# Fitting a minibinder to the polar loops of TsaE

How does a small protein grip a surface where backbone groups, hydroxyls and charges lie among exposed hydrophobic side chains? Covering the greasy parts also strips water from their polar neighbours, which then need new partners. That was the problem posed by the tRNA threonylcarbamoyladenosine biosynthesis protein TsaE from Desulfonatronospira.

The target sequence: MVDLSFVKPLFLPDEEATLELGRKLGLFFTSRGFFPAVFFCGELGTGKTTMIRGIVSALPGGDEAEVSSPSFNLANIYPTRPETLHVDLYRLQGLEPDQDVEELLAGQERLILLEWGDFLPESQRPRDRVDISLKFCNGSREALITLSGEGEKLRSSSICG

The starting 77-residue minibinder: QTRRLGLKFDPEHQDKYEEIEEMFDDVKERLERGEDSEELREDLAELAEKLQEFIDEVKNEKQRDFLRRYLALVRRQ

Co-folded model of the target and the binder:
């Protein structure tokens, strides 16, 4: 069970663990009927895309999605319900988002998953969000997960889906 | 179906861009699943060389800066 209020990292011994944590997050979001933006921070290879694959696979329509990193592309859009917008912001390092990026992120009724989310200026980050920091740990990975904004109010109401 | 929104290069550079994108996606996937091999290190070095060659060919400074950012990312692996 994912504890979105925890203060210590989650240990991810292998790729399957990363994928399963993603799956649990997707199920959690679905059970709550609440789809906050998810901001991923971490170096290349720490598992950002793998966890996104897990999240998407657990959503209605996820079996029709071909999840891969947008990398050199700005975004991938998956046919989940709600529709998932998968963005890679590495290209924006040190740059202001242009109008296309702003319009894409301003869209409504999409689950937004951002790789390199810390490159988005704080003033443009949605209030209701999950921040996932991934790092290497002795050949494995660790994830630190926090919930911000209105999403924090749902933590104490714990409703089984 | 999955839809993609991205940066477009001039037709003369599109094949090279797609080759590099494929190489980058490959090394990223291998890194994410925990591969730690000499073959991966060799492929990262080859990718870095291909990125540098492409940077030297591209004249648009915005596109050059884009490629330089990914070269730096690859090199620190």
């Amino acid at each position: 069970m994912v504890d979105l209020s925890f203060v210590k990292p989650l240990f991810l011994p292998d790729e399957e663990a990363t994928l399963e944590l993603g799956r649990k997050l997707g199920l959690f979001f679905t059970s709550r009927g609440f789809f906050p933006a998810v901001f991923f921070c971490g170096e290349l290879g720490t598992g950002k895309t793998t966890m996104i694959r897990g999240i998407v696979s657990a959503l209605p329509g996820g079996d029709e999605a071909e999840v891969s990193s947008p990398s050199f592309n700005l975004a991938n859009i998956y046919p989940t319900r709600p529709e998932t917008l998968h963005v890679d912001l590495y290209r924006l390092q040190g740059l202001e988002p242009d109008q296309d990026v702003e319009e894409l992120l301003a869209g409504q009724e999409r689950l937004i998953l951002l790789e390199w989310g810390d490159f988005l200026p704080e003033s443009q980050r949605p209030r209701d969000r999950v921040d996932i920091s991934l790092k290497f740990c002795n050949g494995s990975r660790e994830a630190l997960i926090t919930l911000s904004g209105e999403g924090e109010k749902l933590r104490s109401s714990s409703i089984c889906g | 179906q999955t839809r993609r929104l991205g940066l477009k290069f001039d037709p003369e550079h599109q094949d090279k861009y797609e080759e590099i994108e494929e190489m980058f996606d490959d090394v990223k996937e291998r890194l994410e699943r925990g591969e730690d091999s000499e073959e991966l290190r060799e492929d990262l070095a080859e990718l870095a060389e291909k990125l540098q060659e492409f940077i030297d060919e591209v004249k648009n400074e915005k596109q050059r800066d884009f490629l330089r950012r990914y070269l730096a990312l690859v090199r620190r692996q």

Every structure and every effect on binding here was predicted by computation, not measured.

In the starting model, our first baseline, a short binder strand paired with the target strand from Leu74 to Ile77. The binder's first and third helices covered target Leu44, Phe72 and Tyr90.

## K28R, E32F and L73I

The first variant combined K28R, E32F and L73I, and predicted binding was greatly reduced. Binder Lys28 had formed a salt bridge with target Glu115, binder Glu32 had hydrogen-bonded to target Thr49 and Thr50, and binder Leu73 had touched target Leu44, Tyr90 and Trp116. No reliable pose emerged to show which change mattered.

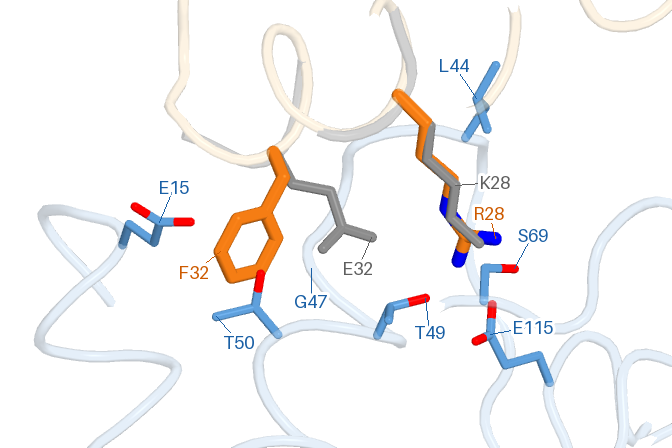
E32F and K28R overlaid on the baseline pose near target Thr49, Thr50 and Glu115, with old side chains gray, new ones orange and target residues blue. Only one of the repeated predictions is pictured each time, with dashes for its possible hydrogen bonds; the text goes by what most predictions agree on, which may be fewer bonds.

## I20V and Q77F

Pairing I20V with Q77F ranked lower. Binder Ile20, in the first helix, had rested against target Phe72, and the binder's terminal Gln77 against target Leu44. One side chain shrank and the other became aromatic, but the binder's placement was too uncertain to explain the loss.

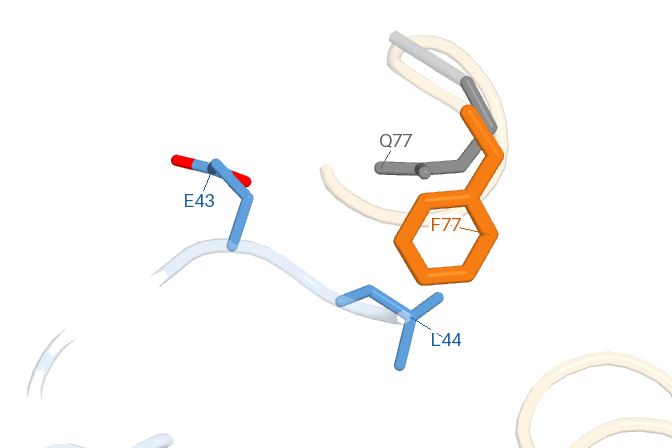
Q77F overlaid on the baseline pose beside target Glu43 and Leu44.

## E32Q and R33Y

The predicted effect of E32Q with R33Y was negative. Binder Arg33 had lain against target Glu15, while binder Glu32 had met the target backbone just beyond Gly45 and Gly47. Glutamine kept glutamate's shape without its charge, a plausible cost, though the second mutation and an unresolved pose left that unproven.

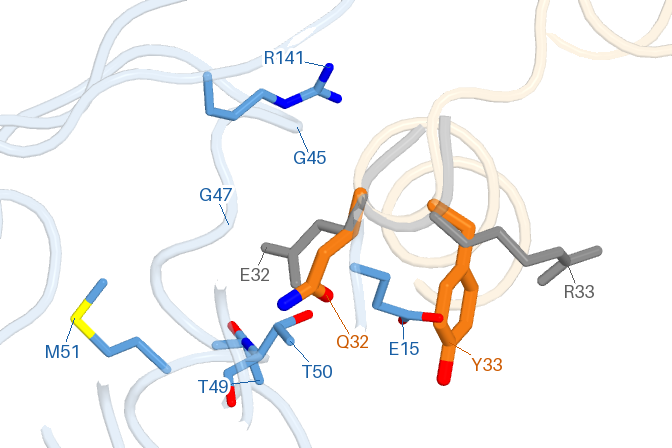
E32Q and R33Y overlaid on the baseline pose near target Glu15, Thr49 and Thr50.

## E32F

On its own, E32F reduced predicted binding. There was no dependable pose, but the original contacts suggested a reason. The backbone NH groups of target Thr49 and Thr50, near the start of a helix, offered a natural seat for an anion, and a phenyl ring could not replace the carboxylate's hydrogen bonds.

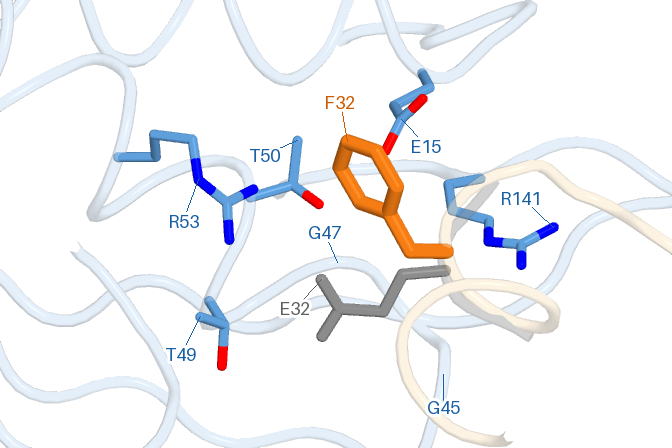
E32F overlaid on the baseline pose near target Gly47, Thr49 and Thr50.

## E32R and R69M

The variant carrying E32R and R69M ranked far lower. Binder Arg69, in the third helix, had leaned on target Tyr90 and hydrogen-bonded to the backbone of target Gln93. Methionine lacked its polar tip, and arginine at binder position 32 brought positive charge to the apparent anion site. Without a credible pose, both remained suspects.

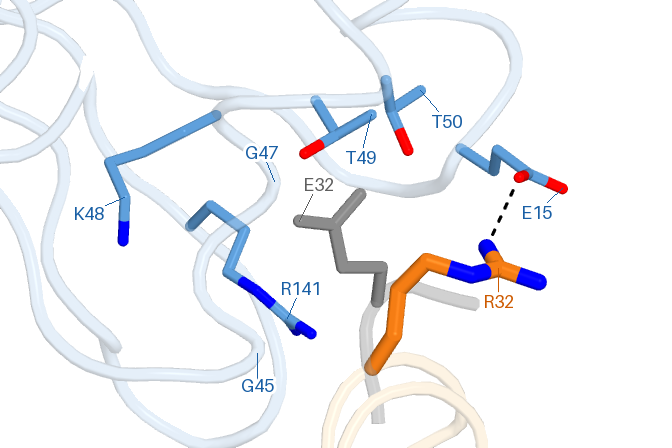
E32R with target Gly47, Lys48, Thr49 and Thr50.

## R69W

R69W alone was predicted to destabilize the complex severely. A rigid indole replaced the flexible binder arginine beside target Tyr90 and Gln93. The ring may have been hard to accommodate, although no trustworthy structure confirmed a clash.

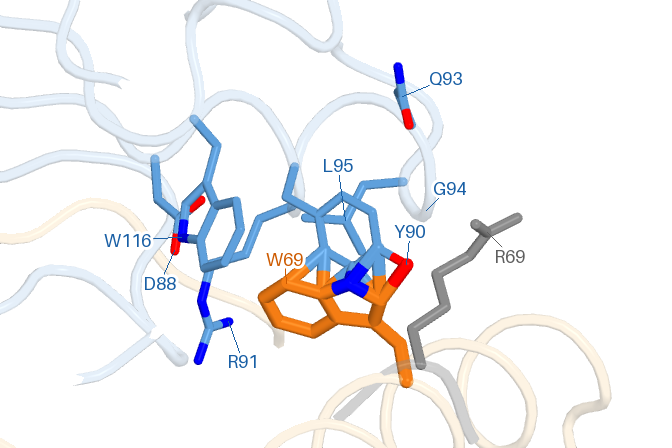
R69W with target Tyr90, Arg91 and Gln93.

## F24W and L73Q

With F24W and L73Q, predicted binding was reduced. Binder Phe24 had contacted target Leu44, Ser71 and Phe72, and binder Leu73 had covered that same leucine. Enlarging one and making the other polar could each have disturbed this hydrophobic patch, but the new contacts could not be established.

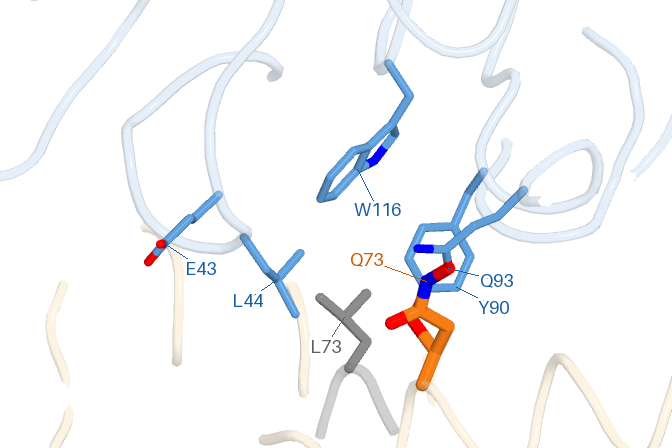
L73Q with target Leu44, Tyr90 and Trp116.

## R4L, K28I and Q77F

Together, R4L, K28I and Q77F had a negative predicted effect. Binder Arg4 had hydrogen-bonded to target Ser68 and Asn76, and binder Lys28 to target Thr49 and Ser69. All three replacements were hydrophobic, and none could form such side-chain bonds. The pose was unsettled, and no single mutation could be blamed.

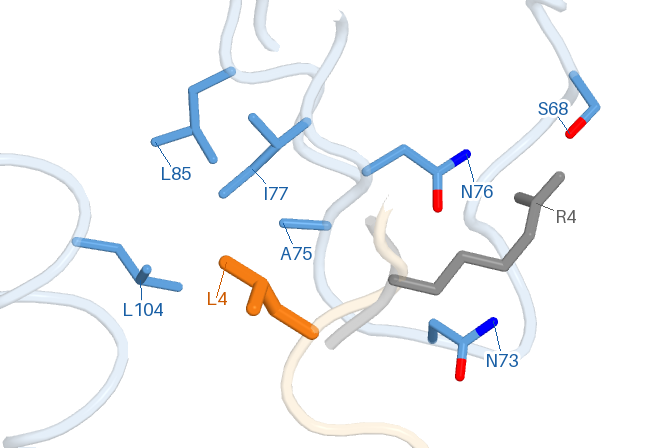
R4L with target Ser68, Asn76 and Ile77.

## R69I

The single mutation R69I sharply reduced predicted binding. Isoleucine could not reproduce the binder arginine's hydrogen bond to target Gln93, and its branch near the backbone may have suited the helix poorly beside target Tyr90. With no firm pose, this remained an inference.

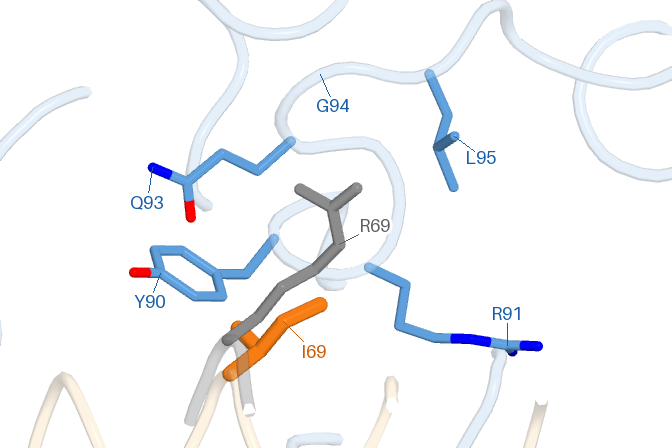
R69I with target Tyr90, Gln93 and Leu95.

## Q1E and E21D

Combining Q1E with E21D ranked far below the baseline. Binder Gln1 had only grazed the target, whereas binder Glu21 had touched target Phe72 and hydrogen-bonded to target Asn73. Aspartate may have fallen short of those partners, but the variant could not be placed reliably, and the size of the loss went unexplained.

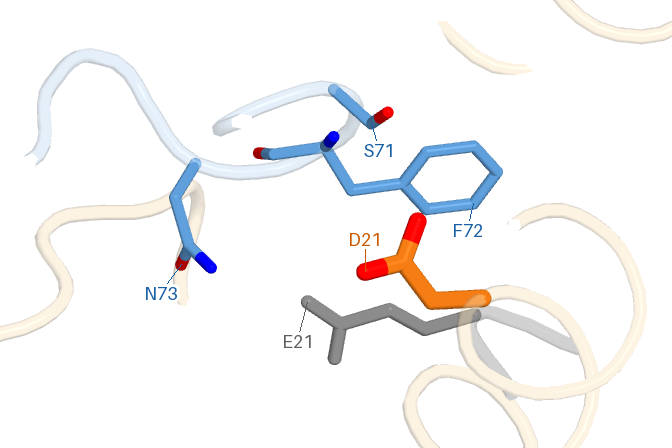
E21D overlaid on the baseline pose near target Ser71, Phe72 and Asn73.

## E32T and R76Y

E32T with R76Y had a strongly negative predicted effect. Tyrosine removed the charge behind binder Arg76's salt bridge to target Glu43. Threonine, short and neutral, seemed a poor substitute for the carboxylate reaching target Thr49 and Thr50. No convincing pose was available to check either idea.

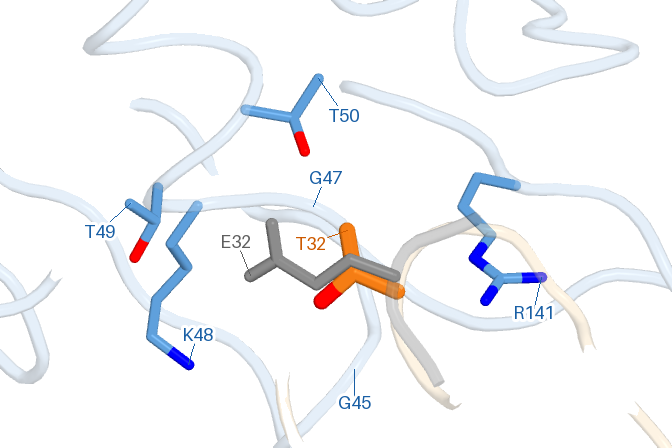
E32T overlaid on the baseline pose near target Lys48, Thr49 and Thr50.

## R3D

The charge reversal R3D was predicted to destabilize the complex. In the binder strand, Arg3 had lain along target Ile77 and formed a salt bridge with target Glu83, despite target Arg110 nearby. Aspartate might have suited that arginine, but probably faced repulsion from the glutamate and offered less packing. Its actual contacts remained uncertain.

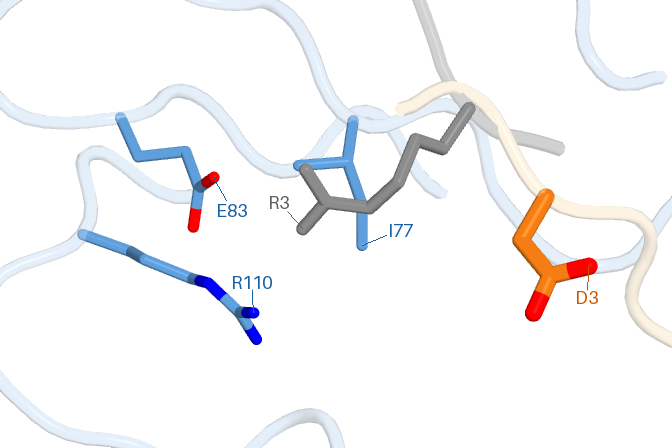
R3D overlaid on the baseline pose near target Ile77, Glu83 and Arg110.

## L73I

Taken alone, L73I ranked lower. The binder's leucine had reached target Leu44, Tyr90 and Trp116, and isoleucine retained only Tyr90. Binder Tyr70 gained contact with target Arg91, but binder Phe24 lost target Leu44 and binder Lys28 lost its hydrogen bond to target Thr49. Moving one methyl group apparently loosened the fit across both helices.

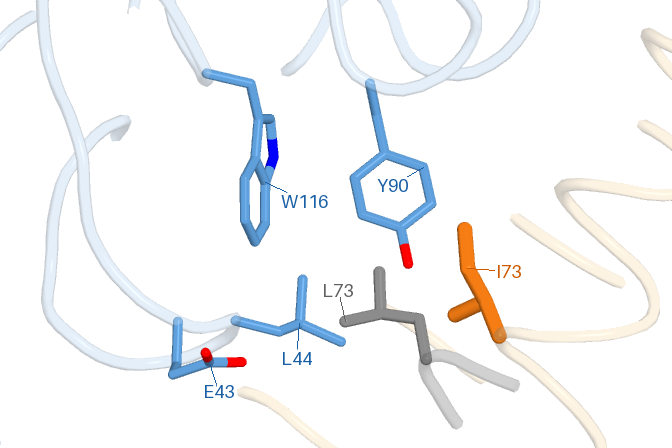
L73I with target Leu44, Tyr90 and Trp116.

## R69S

R69S improved predicted binding and became the new baseline. Binder Ser69 kept the backbone hydrogen bond to target Tyr90, while giving up arginine's packing there and its bond to target Gln93. Those contacts were evidently dispensable, though their loss did not explain the gain. A small polar residue may simply have fitted more easily than arginine, tryptophan or isoleucine.

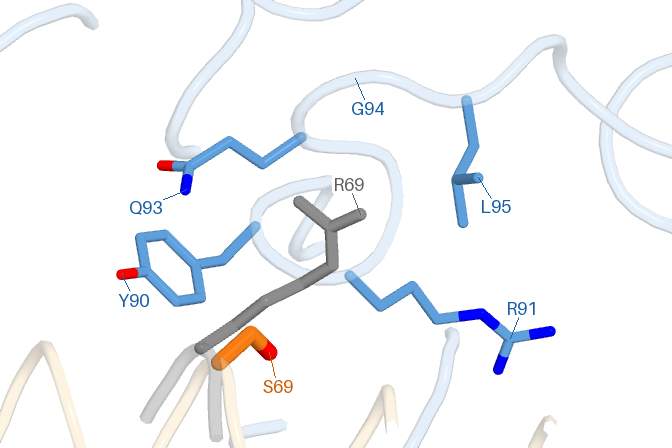
R69S with target Tyr90, Arg91 and Gln93.

## E21Y, E32Y and Q77W

Adding E21Y, E32Y and Q77W greatly reduced predicted binding. In the baseline, binder Glu21 had bonded to target Asn73, binder Gln77 had touched target Leu44, and binder Glu32 had engaged the target backbone from Lys48 to Thr50. Losing that last carboxylate was a likely contributor, but three new aromatics and an undetermined pose prevented a firm assignment.

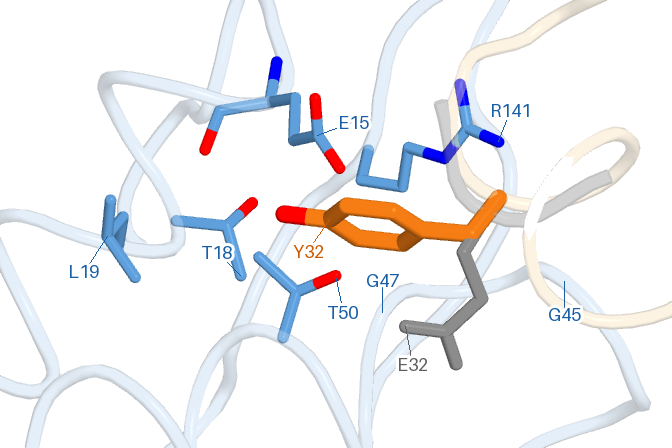
E32Y overlaid on the baseline pose near target Gly45, Gly47 and Thr50.

## E21H and D25N

The variant with E21H and D25N ranked higher, and both mutations were carried forward. Binder His21 traded a hydrogen bond to target Asn73 for contact with target Phe72, while binder Tyr17 picked up that asparagine. Binder Asn25 kept aspartate's bond to target Ser71 and added one to the backbone of target Ser69, plausibly because an amide can donate hydrogen bonds. Either mutation could have driven the gain.

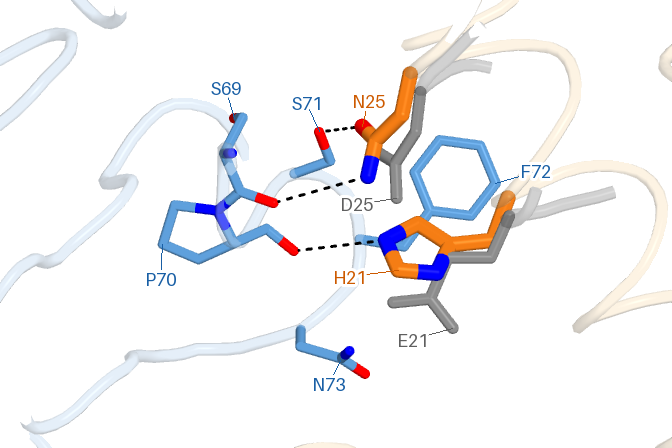
E21H and D25N with target Ser69, Ser71, Phe72 and Asn73.

## R4Y, L7A and N25F

R4Y, L7A and N25F together were predicted to destabilize the complex markedly. Binder position 4 exchanged a salt bridge with target Glu66 for contact with target Leu74, and binder Ala7 gained a backbone bond to target Asn73. Binder Phe25 lay against target Ser68 and Ser69 without asparagine's hydrogen bonds.

The binder strand also appeared to slip: its Gln1 now paired with target Ile77, and its Arg3 with target Ala75. The new contacts apparently did not compensate for those lost.

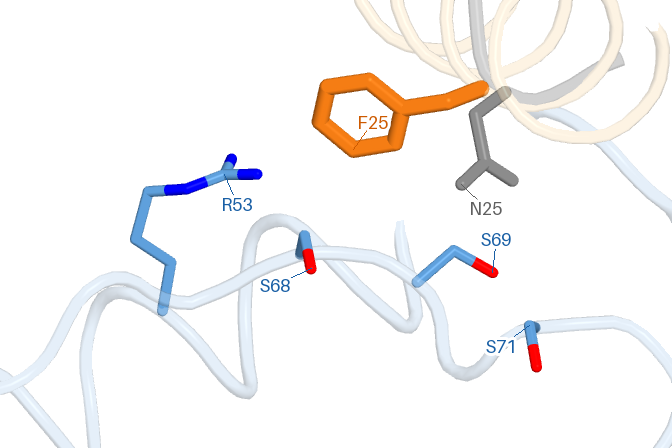
N25F with target Arg53, Ser68, Ser69 and Ser71.

## A72D

A72D left predicted binding essentially unchanged and was not retained. Neither alanine nor aspartate made a persistent target contact from this spot on the binder's third helix, which probably explained the indifference.

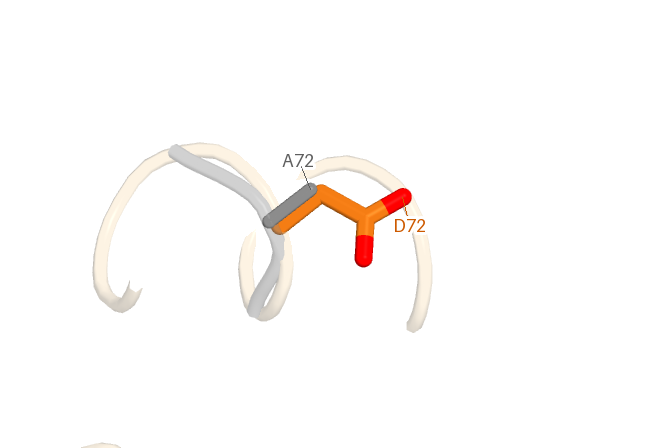
A72D, with no target residue close enough to be drawn.

## Y17L, I20A and K28E

The predicted effect of Y17L, I20A and K28E was positive, and all three joined the baseline. Binder Leu17 and Ala20 still touched target Phe72, although tyrosine's hydrogen bonds disappeared. Binder Glu28 still met target Leu44 and hydrogen-bonded to target Thr49 and Ser69, but now faced target Glu115 with a like charge.

Elsewhere, binder His21 gained a hydrogen bond to target Ser71, and binder Glu32 gained one to the backbone of target Gly47. Perhaps the smaller side chains let the helix settle enough to outweigh the lost salt bridge. The charge reversal itself was never isolated.

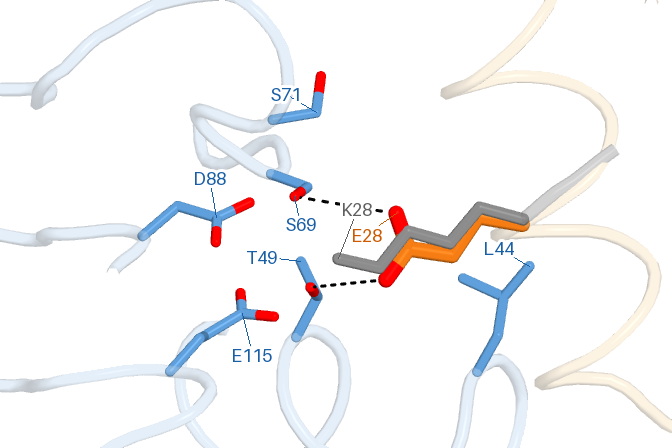
K28E with target Leu44, Thr49, Ser69 and Glu115.

## The design with Y17L, I20A, E21H, D25N, K28E and R69S

The best design overall carried these six mutations. It ranked far higher than the start, and its interface was predicted with confidence.

Its sequence: QTRRLGLKFDPEHQDKLEEAHEMFNDVEERLERGEDSEELREDLAELAEKLQEFIDEVKNEKQRDFLRSYLALVRRQ

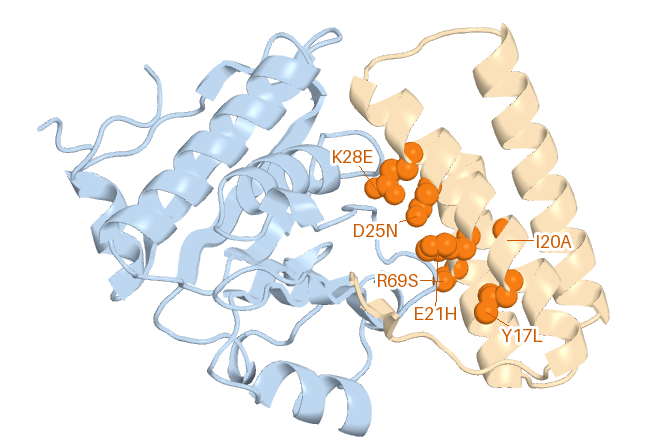
The whole final complex, with the target pale blue, the binder pale orange and side chains that differ from the start as orange spheres.

So what did this target want? The predictions favored glutamate at binder position 32, facing the target backbone from Gly47 to Thr50. Every variant that replaced it ranked lower, although only phenylalanine was tested alone. They also favored binder Leu73 over isoleucine against target Leu44, Tyr90 and Trp116, and a binder strand in its original register, with its Arg3 near target Glu83.

Around target Phe72, the preferred binder kept aromatic Phe24, Phe66 and Tyr70 alongside Leu17, Ala20 and His21. Binder positions 25 and 28 supplied hydrogen-bonding side chains to the neighbouring target serines, though the evidence there came only from combined mutations. At binder position 69, serine was preferred.

The predictions argued against bulky hydrophobic residues at binder position 69, an aspartate at position 3, and trading the polar side chains at 25 or 32 for aromatic rings.